Target, an Rpn family recombination-promoting nuclease/putative transposase from Sporosarcina: MKDEHLQDAFTSWVDMSRDSQGLLAYNARLKEVLDEEAFINEAKLREEAANLKLEAKKDQWIKQGVEQTARRLLKMKMDEKAVAEGTGLTIERVKEIKKEMNL

Starting binder: MSSSTEKAIIKFVKESYQLLTELIDEVIDDDDGDDDEAVEKQIFEAFLRKQNKIIDALQDESSS

In silico complex, binder last:
């Protein structure tokens, strides 16, 4: 039952990601949904986020995210070159991750 | 996994991270200097969760 809704969401995601205006609309909606749950915490955490290293932390999040995605793709047995292409990681880094997973 | 499914997943992953990178840069630039890192982290984590769900859906379609 939910599989059909997931595929509808995927189709919407792919269609919107091709167009910069669609991308902005989707990201605004995503932020709106997340803001409803994190709204109260946002006020508290803005006080804590007075750190000039915020950009470095964002790089760390993206790096952790792409490496998590690379592990998932390797677990699906995708080609190392394809994984590197999709994640933006070097082929050397992808091979290193594959060794850590004993694949 | 079929070659068609593999290409679709790779294209989705590549495009989604390109969009995320641009979104994060624009959100931080619009925040007027005081970055609210916790909100951006929550947005990033929700992005990863949704990306994983879509990858799972693509894999399930290919596996069945």
């Amino acid at each position: 039952m939910k599989d059909e809704h997931l595929q509808d969401a995927f189709t919407s995601w792919v269609d919107m990601s091709r167009d910069s205006q669609g991308l902005l609309a989707y990201n605004a909606r995503l932020k709106e949904v997340l803001d409803e749950e994190a709204f109260i915490n946002e006020a508290k955490l803005r006080e804590e986020a007075a750190n000039l290293k915020l950009e470095a932390k964002k790089d760390q999040w993206i790096k952790q995210g792409v490496e998590q995605t690379a592990r998932r793709l390797l677990k699906m047995k995708m080609d190392e070159k394809a994984v590197a292409e999709g994640t933006g990681l070097t082929i050397e880094r992808v091979k290193e991750i594959k060794k850590e997973m004993n694949l | 996994m079929s070659s068609s499914t593999e290409k679709a997943i790779i294209k989705f992953v590549k495009e989604s991270y390109q969009l995320l990178t641009e979104l994060i840069d624009e959100v931080i630039d619009d925040d007027d200097g005081d970055d609210d890192e916790a909100v951006e982290k929550q947005i990033f984590e929700a992005f990863l969760r949704k990306q994983n769900k879509i990858i799972d859906a693509l894999q399930d379609e290919s596996s069945s």

All structures and binding effects here are computed predictions, not experimental findings.

## Round 1

What happens with L23->G in binder helix 1 and F47->L in helix 2?

Result: The modelled interaction gets weaker, and the starting binder remains the working design. Neither original residue steadily touches the target, and the variant cannot be placed reliably. Smaller side chains and a flexible glycine may undermine the binder's own fold.

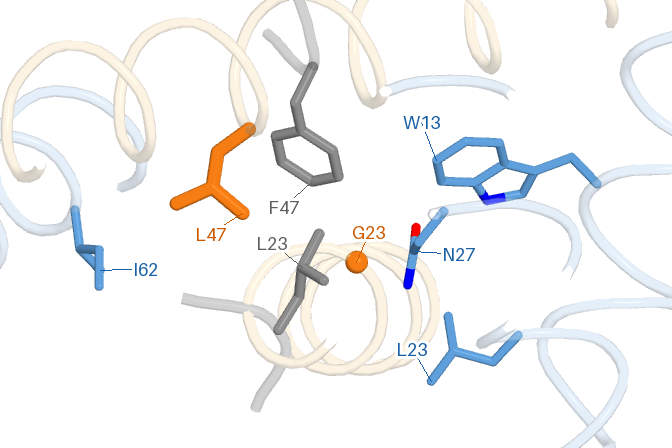
L23->G and F47->L with target W13, L23, N27 and I62; old side chains are gray, new ones orange and target residues blue. The close-ups each come from a single predicted structure, whose polar contacts are dashed; only those that persist from model to model count as bonds in the text.

## Round 2

How do E6->Q in helix 1 and Q59->A in helix 2 affect binding?

Result: Binding is more likely, by the model, and both mutations are kept. Q6 retains glutamate's contact with target M78 and hydrogen bond to the target D79 backbone, while A59 only grazes target M76. As the binder shifts, its K14 reaches target E85 and its I55 meets target L73. Removing a negative charge near D79 may help, but neither mutation is tested alone.

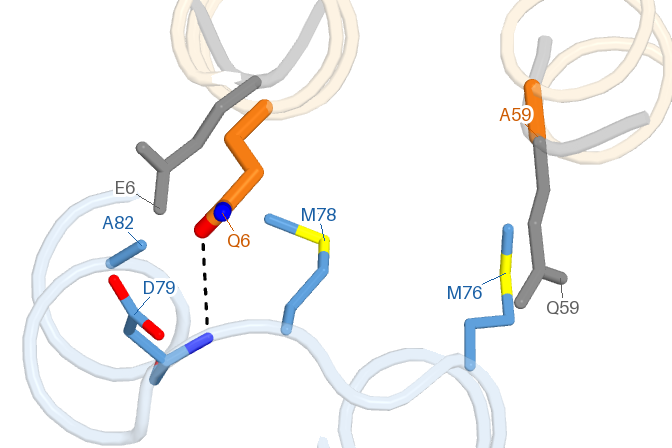
E6->Q and Q59->A with target M76, M78, D79 and A82.

## Round 3

What does L19->I do in helix 1?

Result: The modelled interaction is about as strong, so L19 stays. The binder shifts and isoleucine loses leucine's contact with target F10, suggesting that this contact matters little.

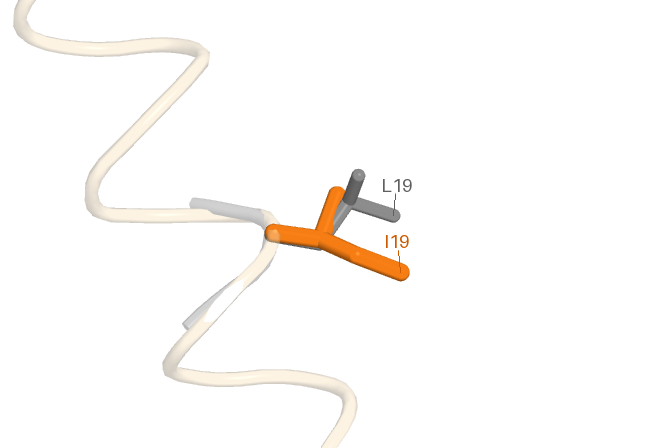
L19->I, with no target residue near enough to show.

## Round 4

What follows from I9->F in helix 1?

Result: The model makes binding far less likely, and I9 stays. Isoleucine rests against target M78, whereas the variant finds no dependable position on the target. The rigid ring is probably too bulky here.

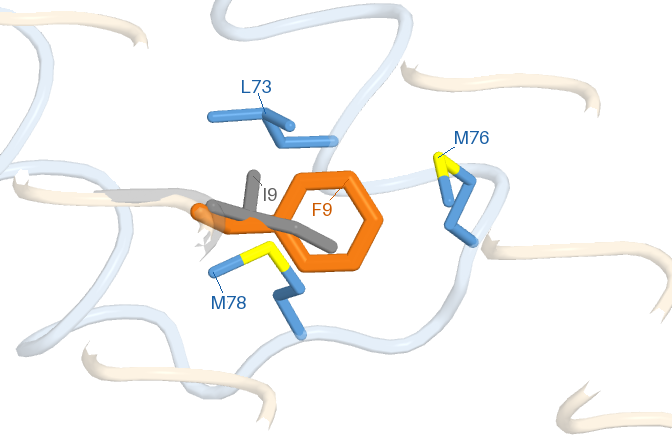
I9->F with target L73, M76 and M78.

## Round 5

How do I9->V and I24->Y, both in helix 1, fare together?

Result: Modelled strength hardly moves, and neither is kept. V9 still touches target M78. Y24 keeps isoleucine's contact with target K58 and adds target W61, which binder K41 also reaches in the shifted complex. The added contacts bring no net gain.

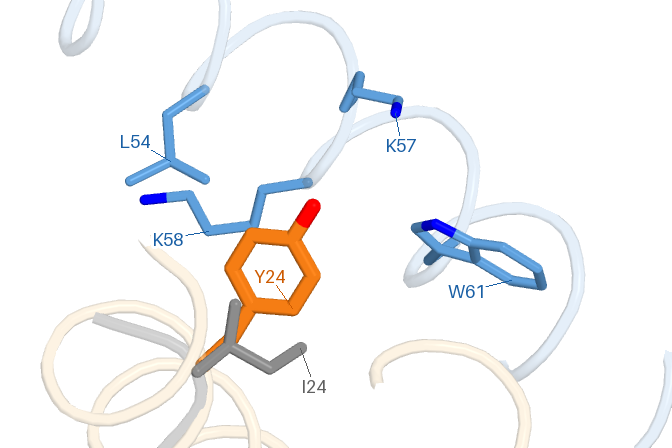
I24->Y with target L54, K57, K58 and W61.

## Round 6

What is the effect of I10->A in helix 1?

Result: The modelled interaction gets stronger, and A10 joins the working design. Isoleucine lay against target M78, A82, E85 and G86; alanine only brushes M78, A82 and G86. Binder K14 gives up its contact and salt bridge with target E85 but gains a backbone-to-backbone hydrogen bond with target G86. A smaller side chain probably lets the helix settle closer.

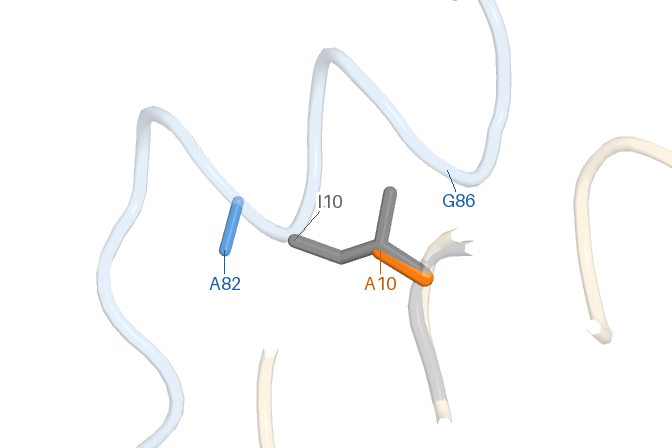
I10->A with target A82 and G86.

## Round 7

What comes of E40->M and N52->D in helix 2?

Result: The pair makes binding more likely, by the model, and both are carried forward. Glutamate touched target L54 and W61; methionine also reaches target K57 and K58, whose hydrocarbon stems suit a flexible, nonpolar neighbor. D52 keeps asparagine's contact with target R72 and adds a salt bridge. The binder shifts, bringing its I28 against target E55. Either mutation could account for the gain.

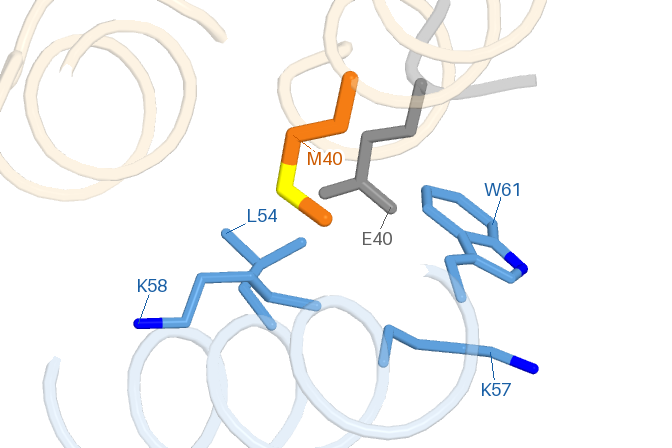
E40->M with target L54, K57, K58 and W61.

## Round 8

How does the binder respond to E22->R in helix 1?

Result: Predicted binding is essentially unchanged, and E22 stays. Neither side chain steadily contacts the target, which probably explains why reversing the charge does so little.

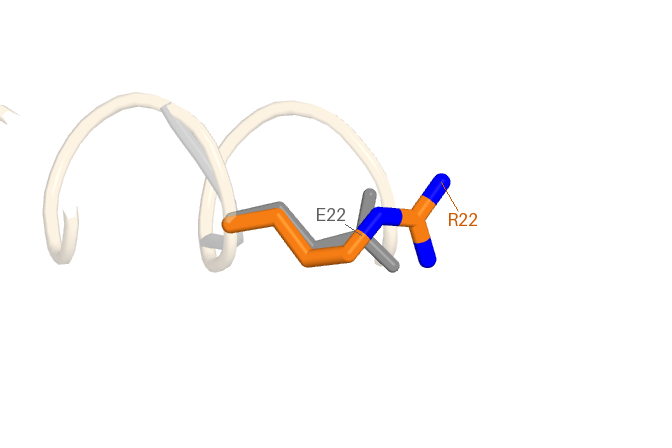
E22->R, with no target residue near enough to show.

## Round 9

What does M40->L do in helix 2?

Result: The modelled interaction holds about level, leaving M40 in place. Leucine loses target K57 and K58 but keeps L54 and W61, so covering that hydrophobic pair may be enough.

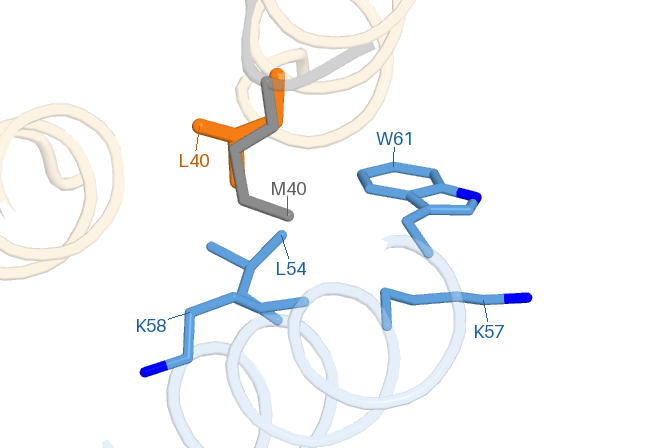
M40->L with target L54, K57, K58 and W61.

## Round 10

What happens when I28->K in helix 1 accompanies M40->I in helix 2?

Result: Binding becomes less likely, by the model, and both are dropped. I28 lay against target L54, E55 and K58, but lysine only skims L54. I40 keeps target L54, K58 and W61 and loses K57. The binder shifts, and its D36 leaves target L54. Poorer hydrophobic coverage is a plausible cause, though the mutations' effects cannot be separated.

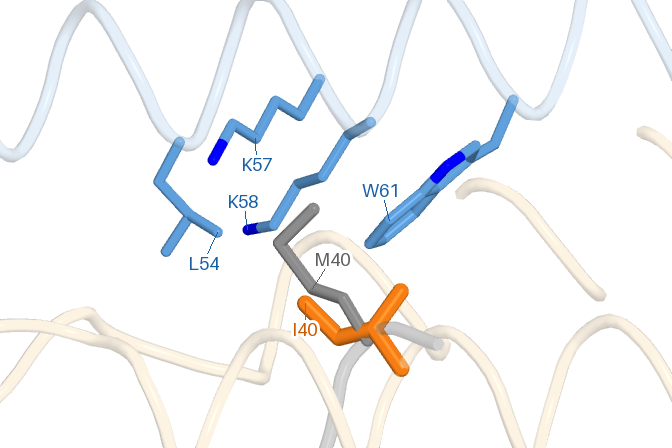
M40->I with target L54, K57, K58 and W61.

## Round 11

How do E37->Q and K41->R in helix 2 fare?

Result: They weaken the modelled interaction, and neither is kept. Q37 stays against target K57 but loses W61, while R41 touches W61 as lysine did. Binder F44 slides from target G65 to I62. Losing a negative charge beside K57 may contribute, but either mutation could be responsible.

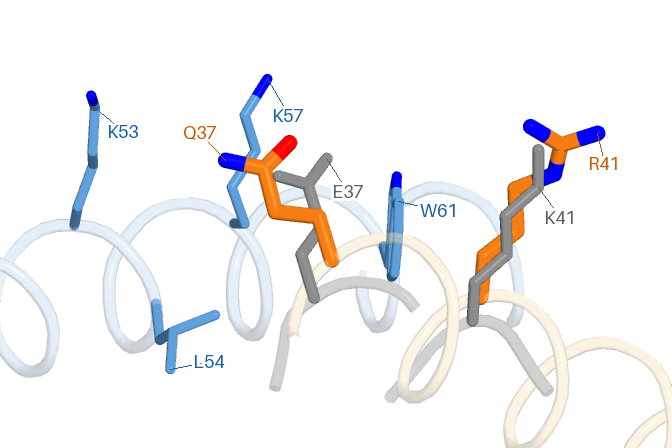
E37->Q and K41->R with target K53, L54, K57 and W61.

## Round 12

What follows from I24->Q in helix 1?

Result: The modelled interaction gets weaker, so I24 stays. Both residues touch target K58, but binder D36 loses target L54. Polar glutamine probably covers the lysine's stem less well than isoleucine or the tyrosine of round 5.

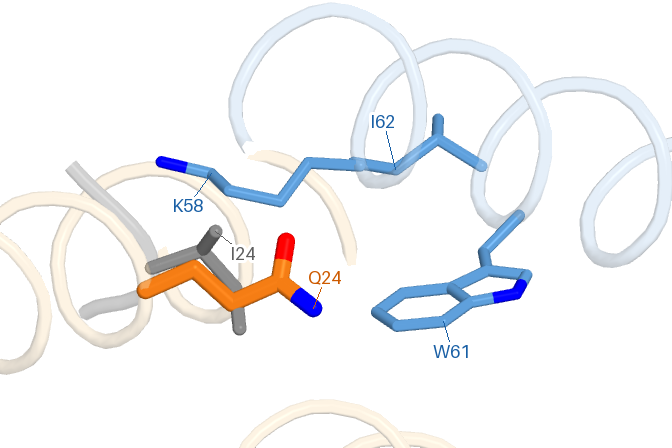
I24->Q with target K58, W61 and I62.

## Round 13

What does I9->V do on its own in helix 1?

Result: By the model, binding is about as likely as before, and I9 remains. Valine preserves the contact with target M78. Given round 4, this site seems to favor compact aliphatic side chains.

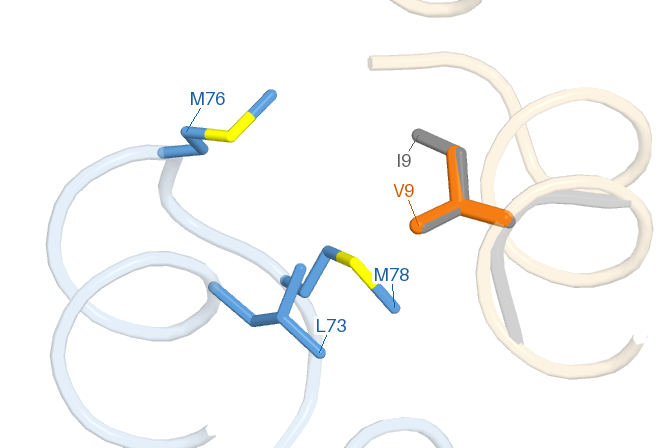
I9->V with target L73, M76 and M78.

## Round 14

What is the effect of Q6->W in helix 1 with M40->F in helix 2?

Result: The modelled interaction gets much weaker, and both are discarded. W6 touches target M78 but lacks the hydrogen bond to the D79 backbone. F40 keeps target L54 and W61, losing K57 and K58. The binder shifts, and its M1 leaves target M76 and M78. Leucine lost the same lysine contacts harmlessly in round 9, so the bulk of either ring or the changes around position 6 are likelier causes.

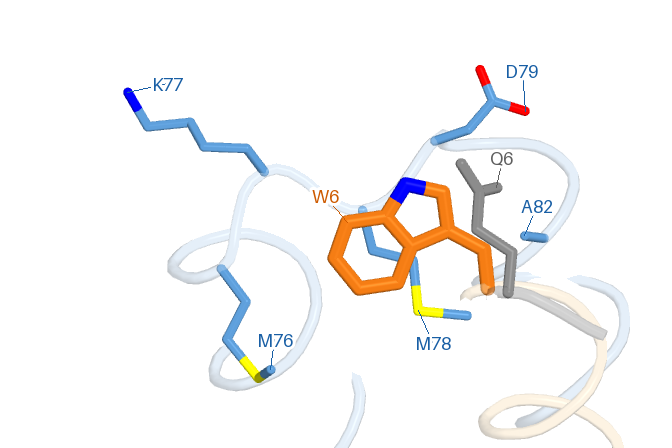
Q6->W with target M76, K77, M78, D79 and A82.

## Round 15

How does Q6->Y in helix 1 affect binding?

Result: The variant is less likely to bind, by the model, so Q6 stays. Tyrosine touches target K77 and M78 and hydrogen-bonds to the backbone of K77 instead of D79. Binder M1 loses target M78. As with tryptophan, a ring seems to fit this target loop poorly.

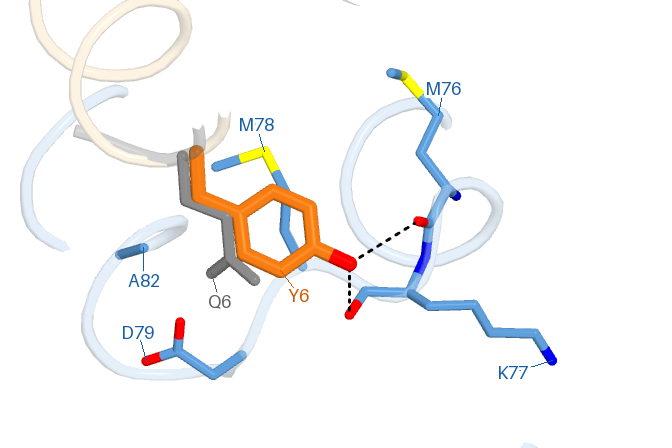
Q6->Y with target M76, K77, M78, D79 and A82.

## Round 16

What comes of K14->I in helix 1?

Result: Binding is far less likely, by the model, and K14 remains. Lysine sits against target G86 with a hydrogen bond between their backbones; with isoleucine, the binder's placement becomes uncertain. Branching next to the backbone may obstruct that close approach.

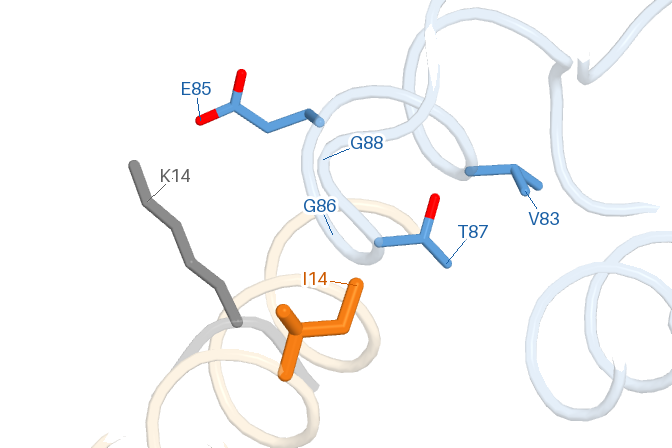
K14->I with target V83, E85, G86, T87 and G88.

## Round 17

What happens with K14->Y in helix 1?

Result: Modelled strength stays about the same, and K14 is retained. Tyrosine preserves both the contact and the backbone hydrogen bond with target G86. Positive charge therefore seems unnecessary, and, like lysine, tyrosine is unbranched at its first side-chain carbon.

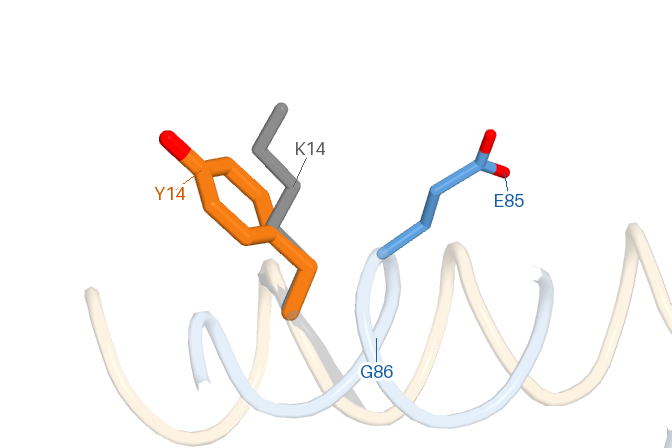
K14->Y with target E85 and G86.

## The final design

The best design is the round 7 binder, carrying E6->Q, I10->A, E40->M, N52->D and Q59->A. By the model, it is far more likely to bind than the starting binder.

Final sequence: MSSSTQKAIAKFVKESYQLLTELIDEVIDDDDGDDDEAVMKQIFEAFLRKQDKIIDALADESSS

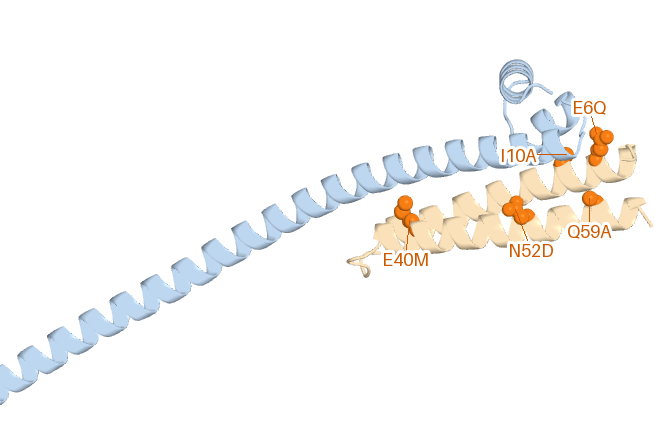
The final complex, with the target pale blue, the binder pale orange and the mutated side chains as orange spheres.

## What the target wants

Around target M78 and G86, the predictions favor a close fit: glutamine at binder position 6 to bond with the D79 backbone, isoleucine or valine at 9, alanine at 10, and lysine or tyrosine at 14.

Along target L54, K57, K58 and W61, they favor hydrophobic cover: methionine or leucine at binder position 40, isoleucine or tyrosine at 24, and probably isoleucine at 28, with E37 and K41 retained. Binder D52 and D56 complement the charge of target R72.

Binder V13, Y17 and Q51 meet target T69, the latter two through hydrogen bonds, while binder F44 covers target W61 and G65, and binder I55 covers target L73 and M76. These positions also carry the modelled interface, but none is varied.

The predictions argue against aromatic rings at binder positions 6 and 9, isoleucine at 14, glutamine at 24, and shrinking L23 and F47 together.